# Shaping a minibinder for MA_0092

Our target is MA_0092, an archaeal protein of the UPF0147 family. The site is a mostly helical surface, formed by a helix near the start of the chain and another near its end, with short stretches of adjoining loop. Every structure we look at is a prediction, and every effect on binding is judged from the computed interface, not measured.

Here is the target: MTAKVIQMSSNDSAEVIRQCLQVLDSITSDSSVPRNIRRSVNEIMDILNNESEPLFLRAASSISILEDISNDPNLPLHTRTLIWNLSSQLETIPVDE

And here is the starting minibinder, 91 residues long: SRALREAIKEYFVSFAEYLLKNPQVLLYFRQNYRSRFNALQNLLLQYFFEVKRENPGLSYEEIFEIAFDRFRRDRPEDAREFERFMERKLQ

A model of the two together, with the target as the first chain:
Amino acid sequence: MTAKVIQMSSNDSAEVIRQCLQVLDSITSDSSVPRNIRRSVNEIMDILNNESEPLFLRAASSISILEDISNDPNLPLHTRTLIWNLSSQLETIPVDE
Amino acid sequence: SRALREAIKEYFVSFAEYLLKNPQVLLYFRQNYRSRFNALQNLLLQYFFEVKRENPGLSYEEIFEIAFDRFRRDRPEDAREFERFMERKLQ
Repeated sequence: MTAKVIQMSSNDSAEVIRQCLQVLDSITSDSSVPRNIRRSVNEIMDILNNESEPLFLRAASSISILEDISNDPNLPLHTRTLIWNLSSQLETIPVDE
Repeated sequence: SRALREAIKEYFVSFAEYLLKNPQVLLYFRQNYRSRFNALQNLLLQYFFEVKRENPGLSYEEIFEIAFDRFRRDRPEDAREFERFMERKLQ
């Protein structure tokens, strides 16, 4: 039995962004995370909250910054894992949203 | 490979420790299975927490070893796919 492919709708995409924002907020509150990374995470949160942009463009811009952060050698291991999860989640937002 | 498995353990144990200290973040990951990577990670988390409940005195590294062996035994295709994700991320 093959697993059913889960399709994303615009309501689901907005919910993905909301969930990502809560994880990002957790990162900004984590004192083990370097200040430059917390600043970058705040920038991602601003991008995701910018209602003047389509959801896909918000996600794509955020993914670009998350990829840069994920290569920072000073990240705690758990933070890098969170960033991988955030990127993976945002990648599910369809290009036409 | 042994090097990939050791890296996976290092990242996963750190992640699990964080989730246990931050239950609101854990709740979001438990509900979040839309991406394939996140779904596989949640599945490994289920094995990890099951082994932890059975073995409260073991270190998280020891718990991971048991959990990952169960994951591989029960769901070998999923475990191989998870290993491929991790290999890519660690490049």

At the outset, the binder's first helix lies against target Leu77, His78, Thr81 and Leu82. Its second helix reaches target Gln22, while the following loop and third helix meet target Asn85, Ser88 and Gln89. Side chains from the first, third and fifth helices gather around target Trp84.

Each candidate makes one substitution in the binder and is compared with the best design so far, which we call the parent sequence.

## M86I

We begin with M86I, in the binder's fifth helix, and computed binding goes down. Isoleucine rests against target Trp84, as methionine does. Elsewhere, binder Tyr11 trades its packing against target Arg80 for Thr81, and binder Asn38 loses its hydrogen bond to the backbone of target Asn85. The shorter, branched side chain may shift how the binder sits. We keep methionine.

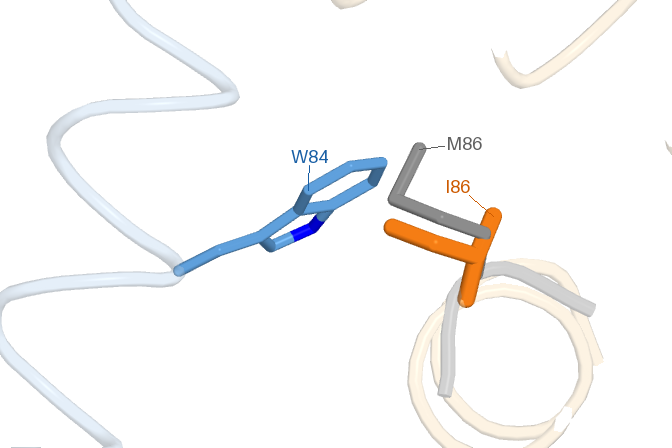
M86I beside target Trp84, with the old side chain in gray, the new one in orange and the target in blue. In every panel, a dashed line is a polar contact in that particular model; the discussion ignores those that don't recur across predictions.

## V25R

With V25R, in the second helix, predicted binding is far weaker. Valine only grazes target Ser26 and Leu82, yet with arginine the binder cannot be placed reliably. There are no new contacts to interpret, but a long, charged side chain may not fit where a small, nonpolar one does. Valine stays.

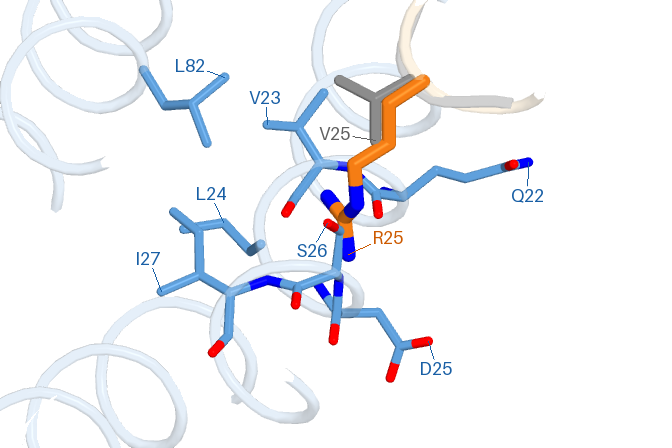
V25R overlaid on the parent's pose, with target Gln22, Val23, Leu24, Asp25, Ser26, Ile27 and Leu82.

## K89V

Back in the fifth helix, K89V brings a large predicted loss. The parent's lysine lies against target Trp84, whereas the valine candidate yields no trustworthy complex. We often think of lysine as just a charge, but its long hydrocarbon stem can cover an aromatic ring, and valine may lack the reach. The parent sequence is unchanged.

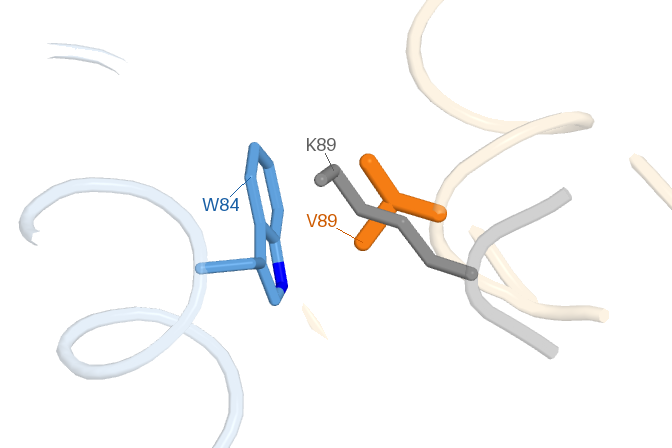
K89V shown with target Trp84.

## N38T

Now take N38T, in the third helix: computed binding goes up sharply. Asparagine sits against target Asn85 and hydrogen-bonds to its backbone, and threonine also hydrogen-bonds to that residue. Farther away, binder Tyr28 now meets target Gln19, and binder Arg34 gains hydrogen bonds to target Ser13 and Thr92. The compact threonine may let the neighbouring loop settle more closely onto the target. This candidate becomes the parent sequence.

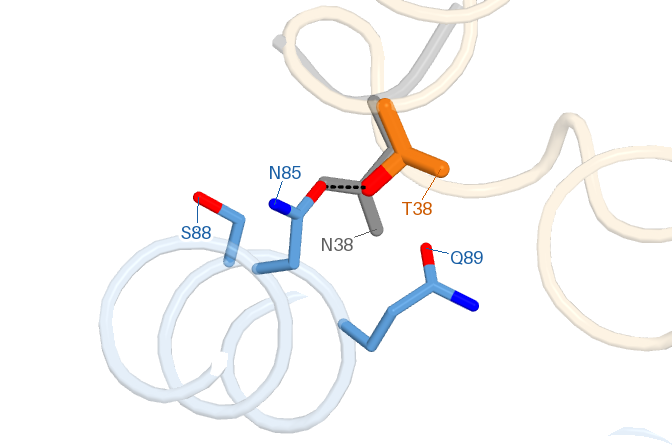
N38T among target Asn85, Ser88 and Gln89.

## Y11Q

In the first helix, Y11Q is predicted to be damaging. Tyrosine spans target Leu77, Arg80 and Trp84 and hydrogen-bonds to the arginine. Glutamine keeps the leucine and tryptophan contacts and finds a hydrogen bond to target Thr81, but lets go of Arg80. Binder Ser35 gains a hydrogen bond to target Gln89, while binder Arg34 loses one to target Ser13. The new polar contacts apparently cannot replace a broad ring, so we retain tyrosine.

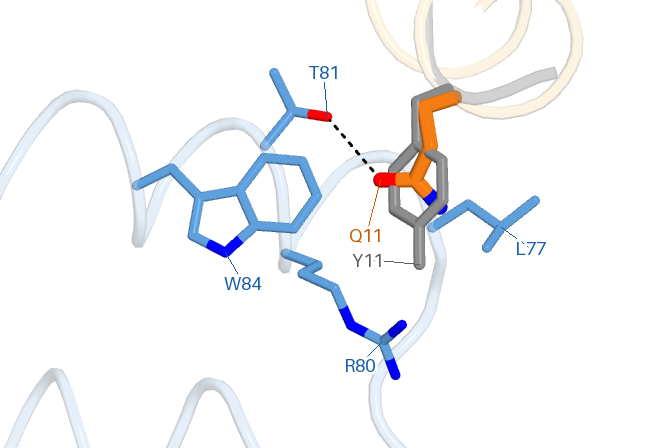
Y11Q with target Leu77, Arg80, Thr81 and Trp84.

## L90M

L90M, near the end of the fifth helix, leaves computed binding about the same. Both leucine and methionine lean on target Trp84, and no other contacts change. Either hydrophobic side chain seems adequate for covering this part of the ring. With no clear advantage, the substitution is not carried forward.

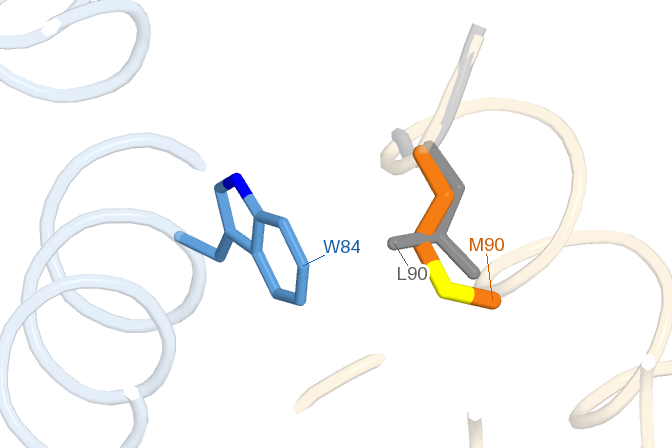
L90M next to target Trp84.

## S35L

Predicted binding is weaker with S35L, in the loop between the second and third helices. Serine nestles against target Ser88 and Gln89, and its backbone hydrogen-bonds to the latter. Leucine keeps only the packing against Gln89. Binder Arg34 also loses target Asp12, and binder Phe15 loses target Leu82, although binder Tyr18 gains a hydrogen bond to the backbone of target Ser26. The extra bulk probably displaces the loop, and we keep serine.

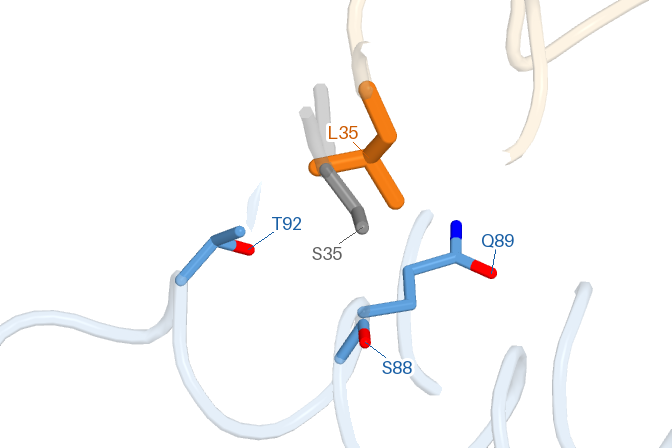
S35L alongside target Ser88, Gln89 and Thr92.

## Y11N

Returning to the first helix, we try Y11N and see a predicted loss. Asparagine still touches target Leu77 and Trp84, but both the packing and the hydrogen bond to target Arg80 disappear. Glutamine gives up the same partner, which suggests that tyrosine's reach to the arginine is part of its value. Tyrosine remains.

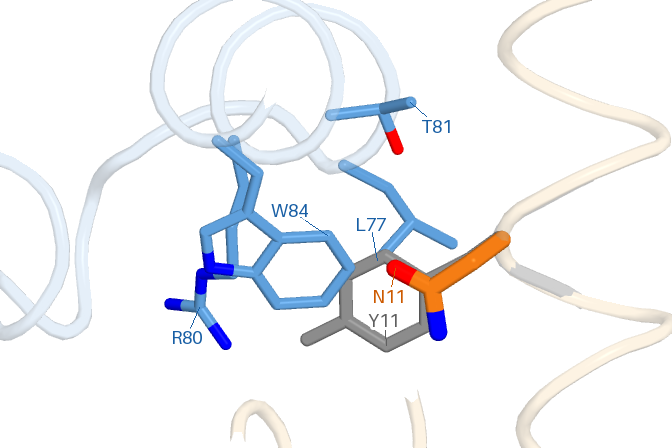
Y11N among target Leu77, Arg80, Thr81 and Trp84.

## E10D

One position earlier, E10D is predicted to be tolerated, with no real change. Glutamate and the shorter aspartate carry the same charge, and each only brushes target Leu77, as we might expect at the rim of an interface. Binder Arg34 loses its contacts with target Asp12 at no evident cost. We stay with the parent sequence.

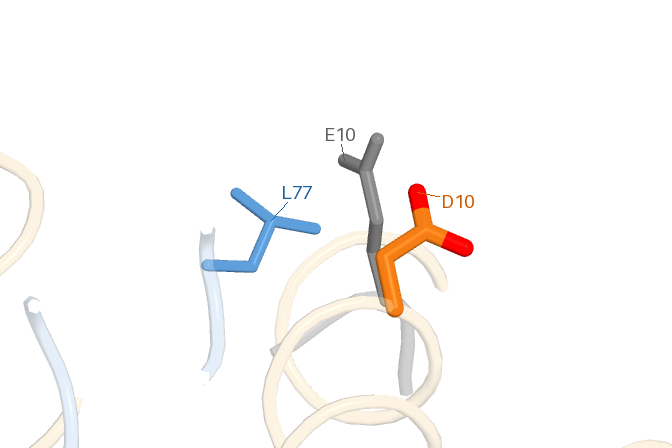
E10D beside target Leu77.

## F15E

Computed binding goes down steeply with F15E, also in the first helix. Phenylalanine covers target Thr81 and Leu82, while glutamate reaches only the threonine. Binder Tyr11 picks up a contact with target Thr81, but that does not compensate. The likely trouble is lost hydrophobic cover over the leucine, perhaps compounded by partly burying a charge. We set this candidate aside.

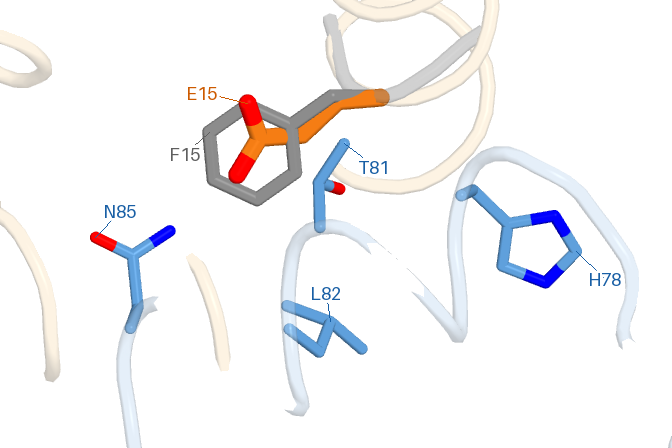
F15E with target His78, Thr81, Leu82 and Asn85.

## S35H

In the loop again, S35H is predicted to be severely damaging. Serine fits against target Ser88 and Gln89, but with histidine the arrangement of the complex is too uncertain to read. Leucine and histidine differ chemically, yet both are larger than serine and both fare worse, so limited space is a reasonable inference. Serine is retained.

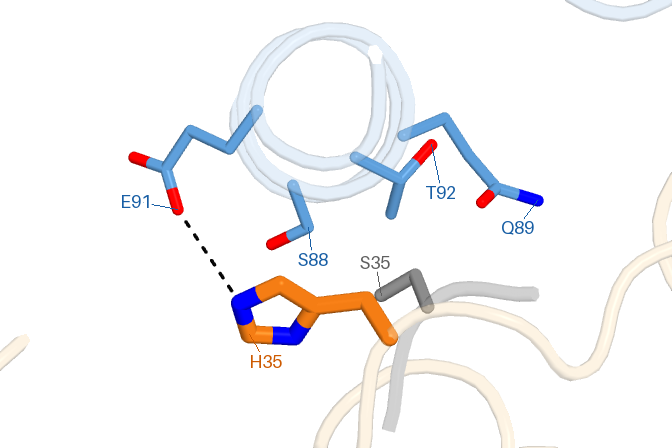
S35H near target Ser88, Gln89, Glu91 and Thr92.

## T38S

T38S removes a methyl group in the third helix, and predicted binding is much weaker. Threonine hydrogen-bonds to target Asn85. Serine has a hydroxyl that could do likewise, yet no dependable binding arrangement emerges. Threonine's branch may orient that hydroxyl or fill a small space better than either serine or asparagine, though the contacts cannot settle this. We keep threonine.

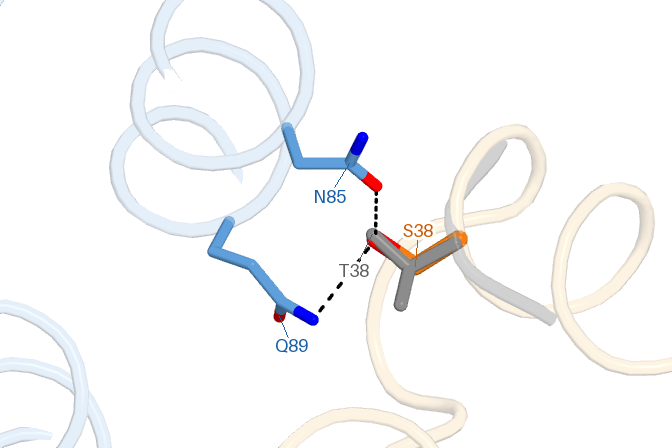
T38S shown with target Asn85 and Gln89.

## F15S

With F15S in the first helix, we get a large predicted loss. Serine, like glutamate, holds on to target Thr81 and loses target Leu82. Because serine is neutral, charge alone cannot explain the pair of results. What they share is the missing ring, which points to hydrophobic coverage as the job of this position. Phenylalanine stays.

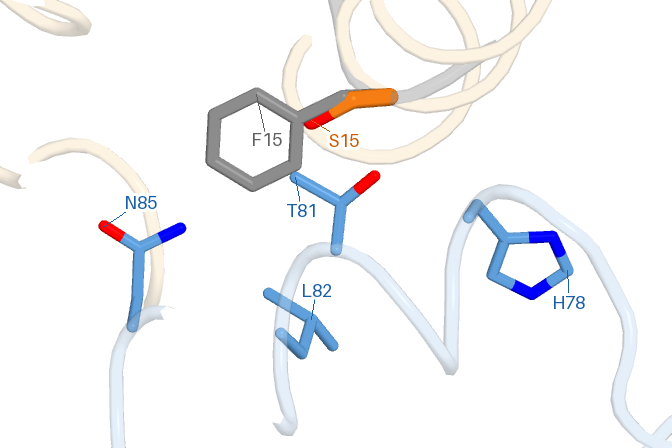
F15S among target His78, Thr81, Leu82 and Asn85.

## N32M

N32M, in the loop after the second helix, is predicted to be strongly advantageous. In the parent sequence, asparagine touches and hydrogen-bonds to target Gln19. Methionine lies against both Gln19 and Gln89, bridging the target's helices. Glutamines have hydrocarbon stems beneath their polar tips, which may explain why a flexible, nonpolar chain suits them.

The neighbours respond too. The backbone of binder Gln31 now hydrogen-bonds to target Gln19, while binder Ser35 and the backbone of binder Arg34 gain hydrogen bonds to target Gln89. These gains apparently outweigh the losses: binder Ser14 against target His78, binder Tyr28 against target Gln19, and the hydrogen bond from binder Tyr18 to target Ser26. We carry N32M forward alongside N38T.

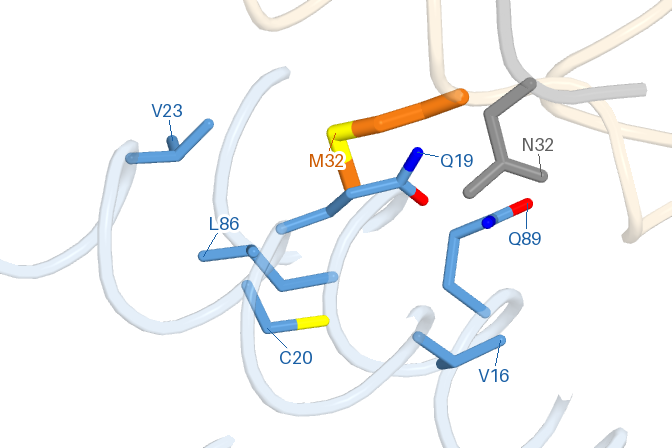
N32M with target Val16, Gln19, Cys20, Val23, Leu86 and Gln89.

## R34G

Further along that loop, R34G leaves predicted binding essentially unchanged. Arginine lies across target Asp12, Val16 and Thr92, with hydrogen bonds to Asp12, Gln89 and Thr92. Glycine merely skims target Gln89 and Thr92, and binder Thr38 loses a hydrogen bond to target Ser88. The contacts do not explain why so much can go at so little cost. The parent sequence keeps its arginine.

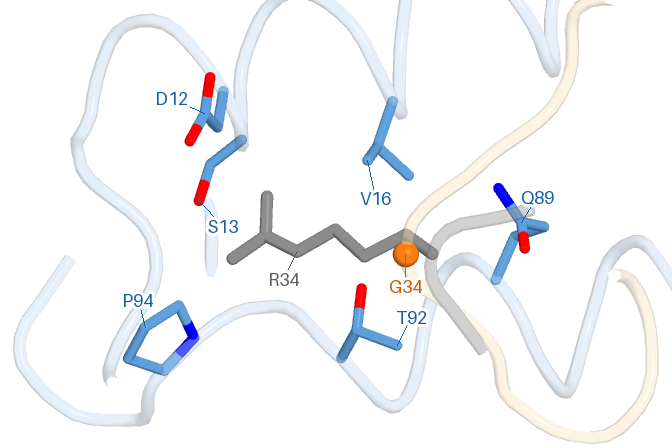
R34G alongside target Asp12, Ser13, Val16, Gln89, Thr92 and Pro94.

## N55H

Computed binding holds steady with N55H, in another loop of the binder. Neither asparagine nor histidine makes a persistent contact with the target, so there is probably little at the interface for this substitution to alter. We leave asparagine in place.

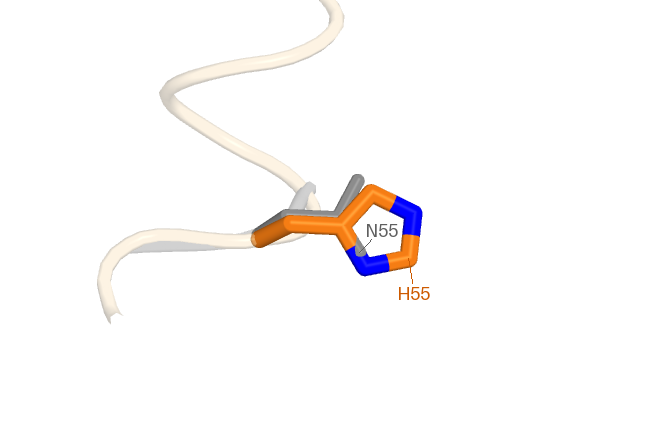
N55H, with no target residue near enough to be drawn.

## Q41T

In the third helix, Q41T is predicted to be tolerated, without a gain. Glutamine hydrogen-bonds to target Asn85 in the starting design, but in the current parent it only lightly touches target Thr81 and Asn85. Threonine keeps a faint contact with the latter, and binder Thr38 loses a hydrogen bond to target Gln89. The position seems peripheral by now, and glutamine stays.

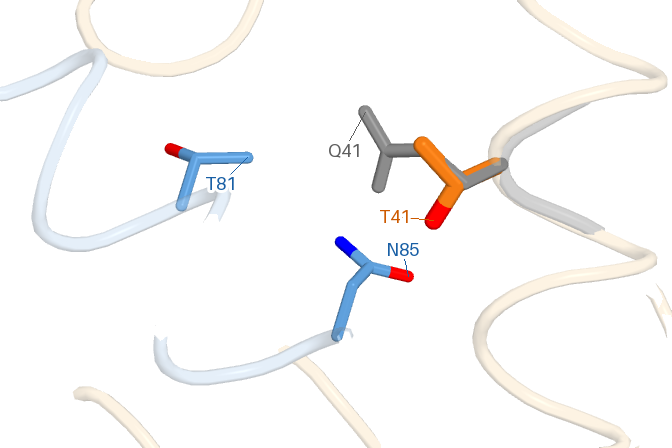
Q41T next to target Thr81 and Asn85.

## Y28V

With Y28V, in the second helix, predicted binding is stronger. Tyrosine rests against target Gln22, whereas the smaller valine meets both Gln19 and Gln22. Binder Tyr18 recovers its hydrogen bond to target Ser26, and binder Arg34 forms one to target Ser13, although binder Thr38 loses its bond to target Gln89. Removing the ring may let the helices sit closer together. This candidate becomes the parent sequence.

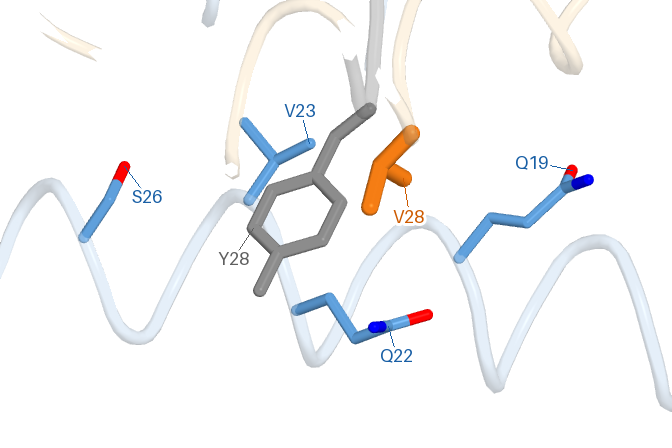
Y28V among target Gln19, Gln22, Val23 and Ser26.

## N38T, N32M and Y28V together

The best design overall carries these three substitutions. Its predicted binding is far stronger than that of the starting design, and its interface is modelled with confidence.

Here is its sequence: SRALREAIKEYFVSFAEYLLKNPQVLLVFRQMYRSRFTALQNLLLQYFFEVKRENPGLSYEEIFEIAFDRFRRDRPEDAREFERFMERKLQ

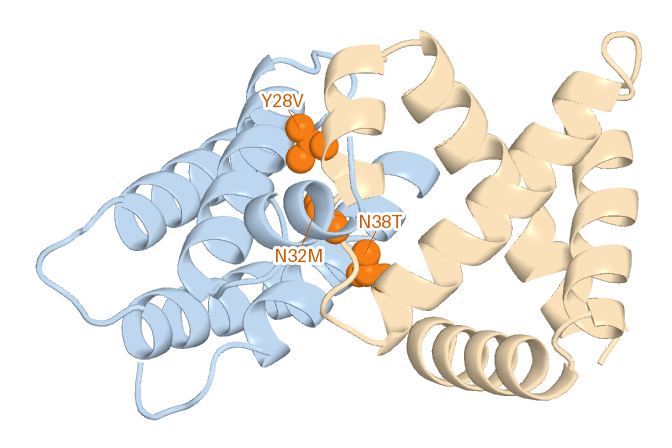
The final complex, with the target in pale blue, the binder in pale orange and the side chains that differ from the start as orange spheres.

So what does this target want from a binder? Along the binder's first helix, the predictions favor aromatic side chains: Tyr11 reaching target Leu77, Arg80 and Trp84, and Phe15 covering target Thr81 and Leu82. Around target Trp84, they favor long side chains at binder Met86 and Lys89, with either leucine or methionine at position 90. Binder Tyr18, Phe29 and Phe37 also line the interface, but no substitution tests them.

Where the binder meets target Gln19, Gln22, Asn85 and Gln89, fit appears to matter most. The predictions favor a compact valine at binder position 28, a flexible, nonpolar methionine at 32, a small serine at 35, and threonine over either asparagine or serine at 38. Binder positions 10, 34, 41 and 55 each tolerate the substitution tried, even though Arg34 looks so well connected.

The changes to avoid, by these predictions, are smaller polar or charged replacements for the rings at binder positions 11 and 15, short branched side chains at 86 and 89, arginine at 25, and added bulk at 35.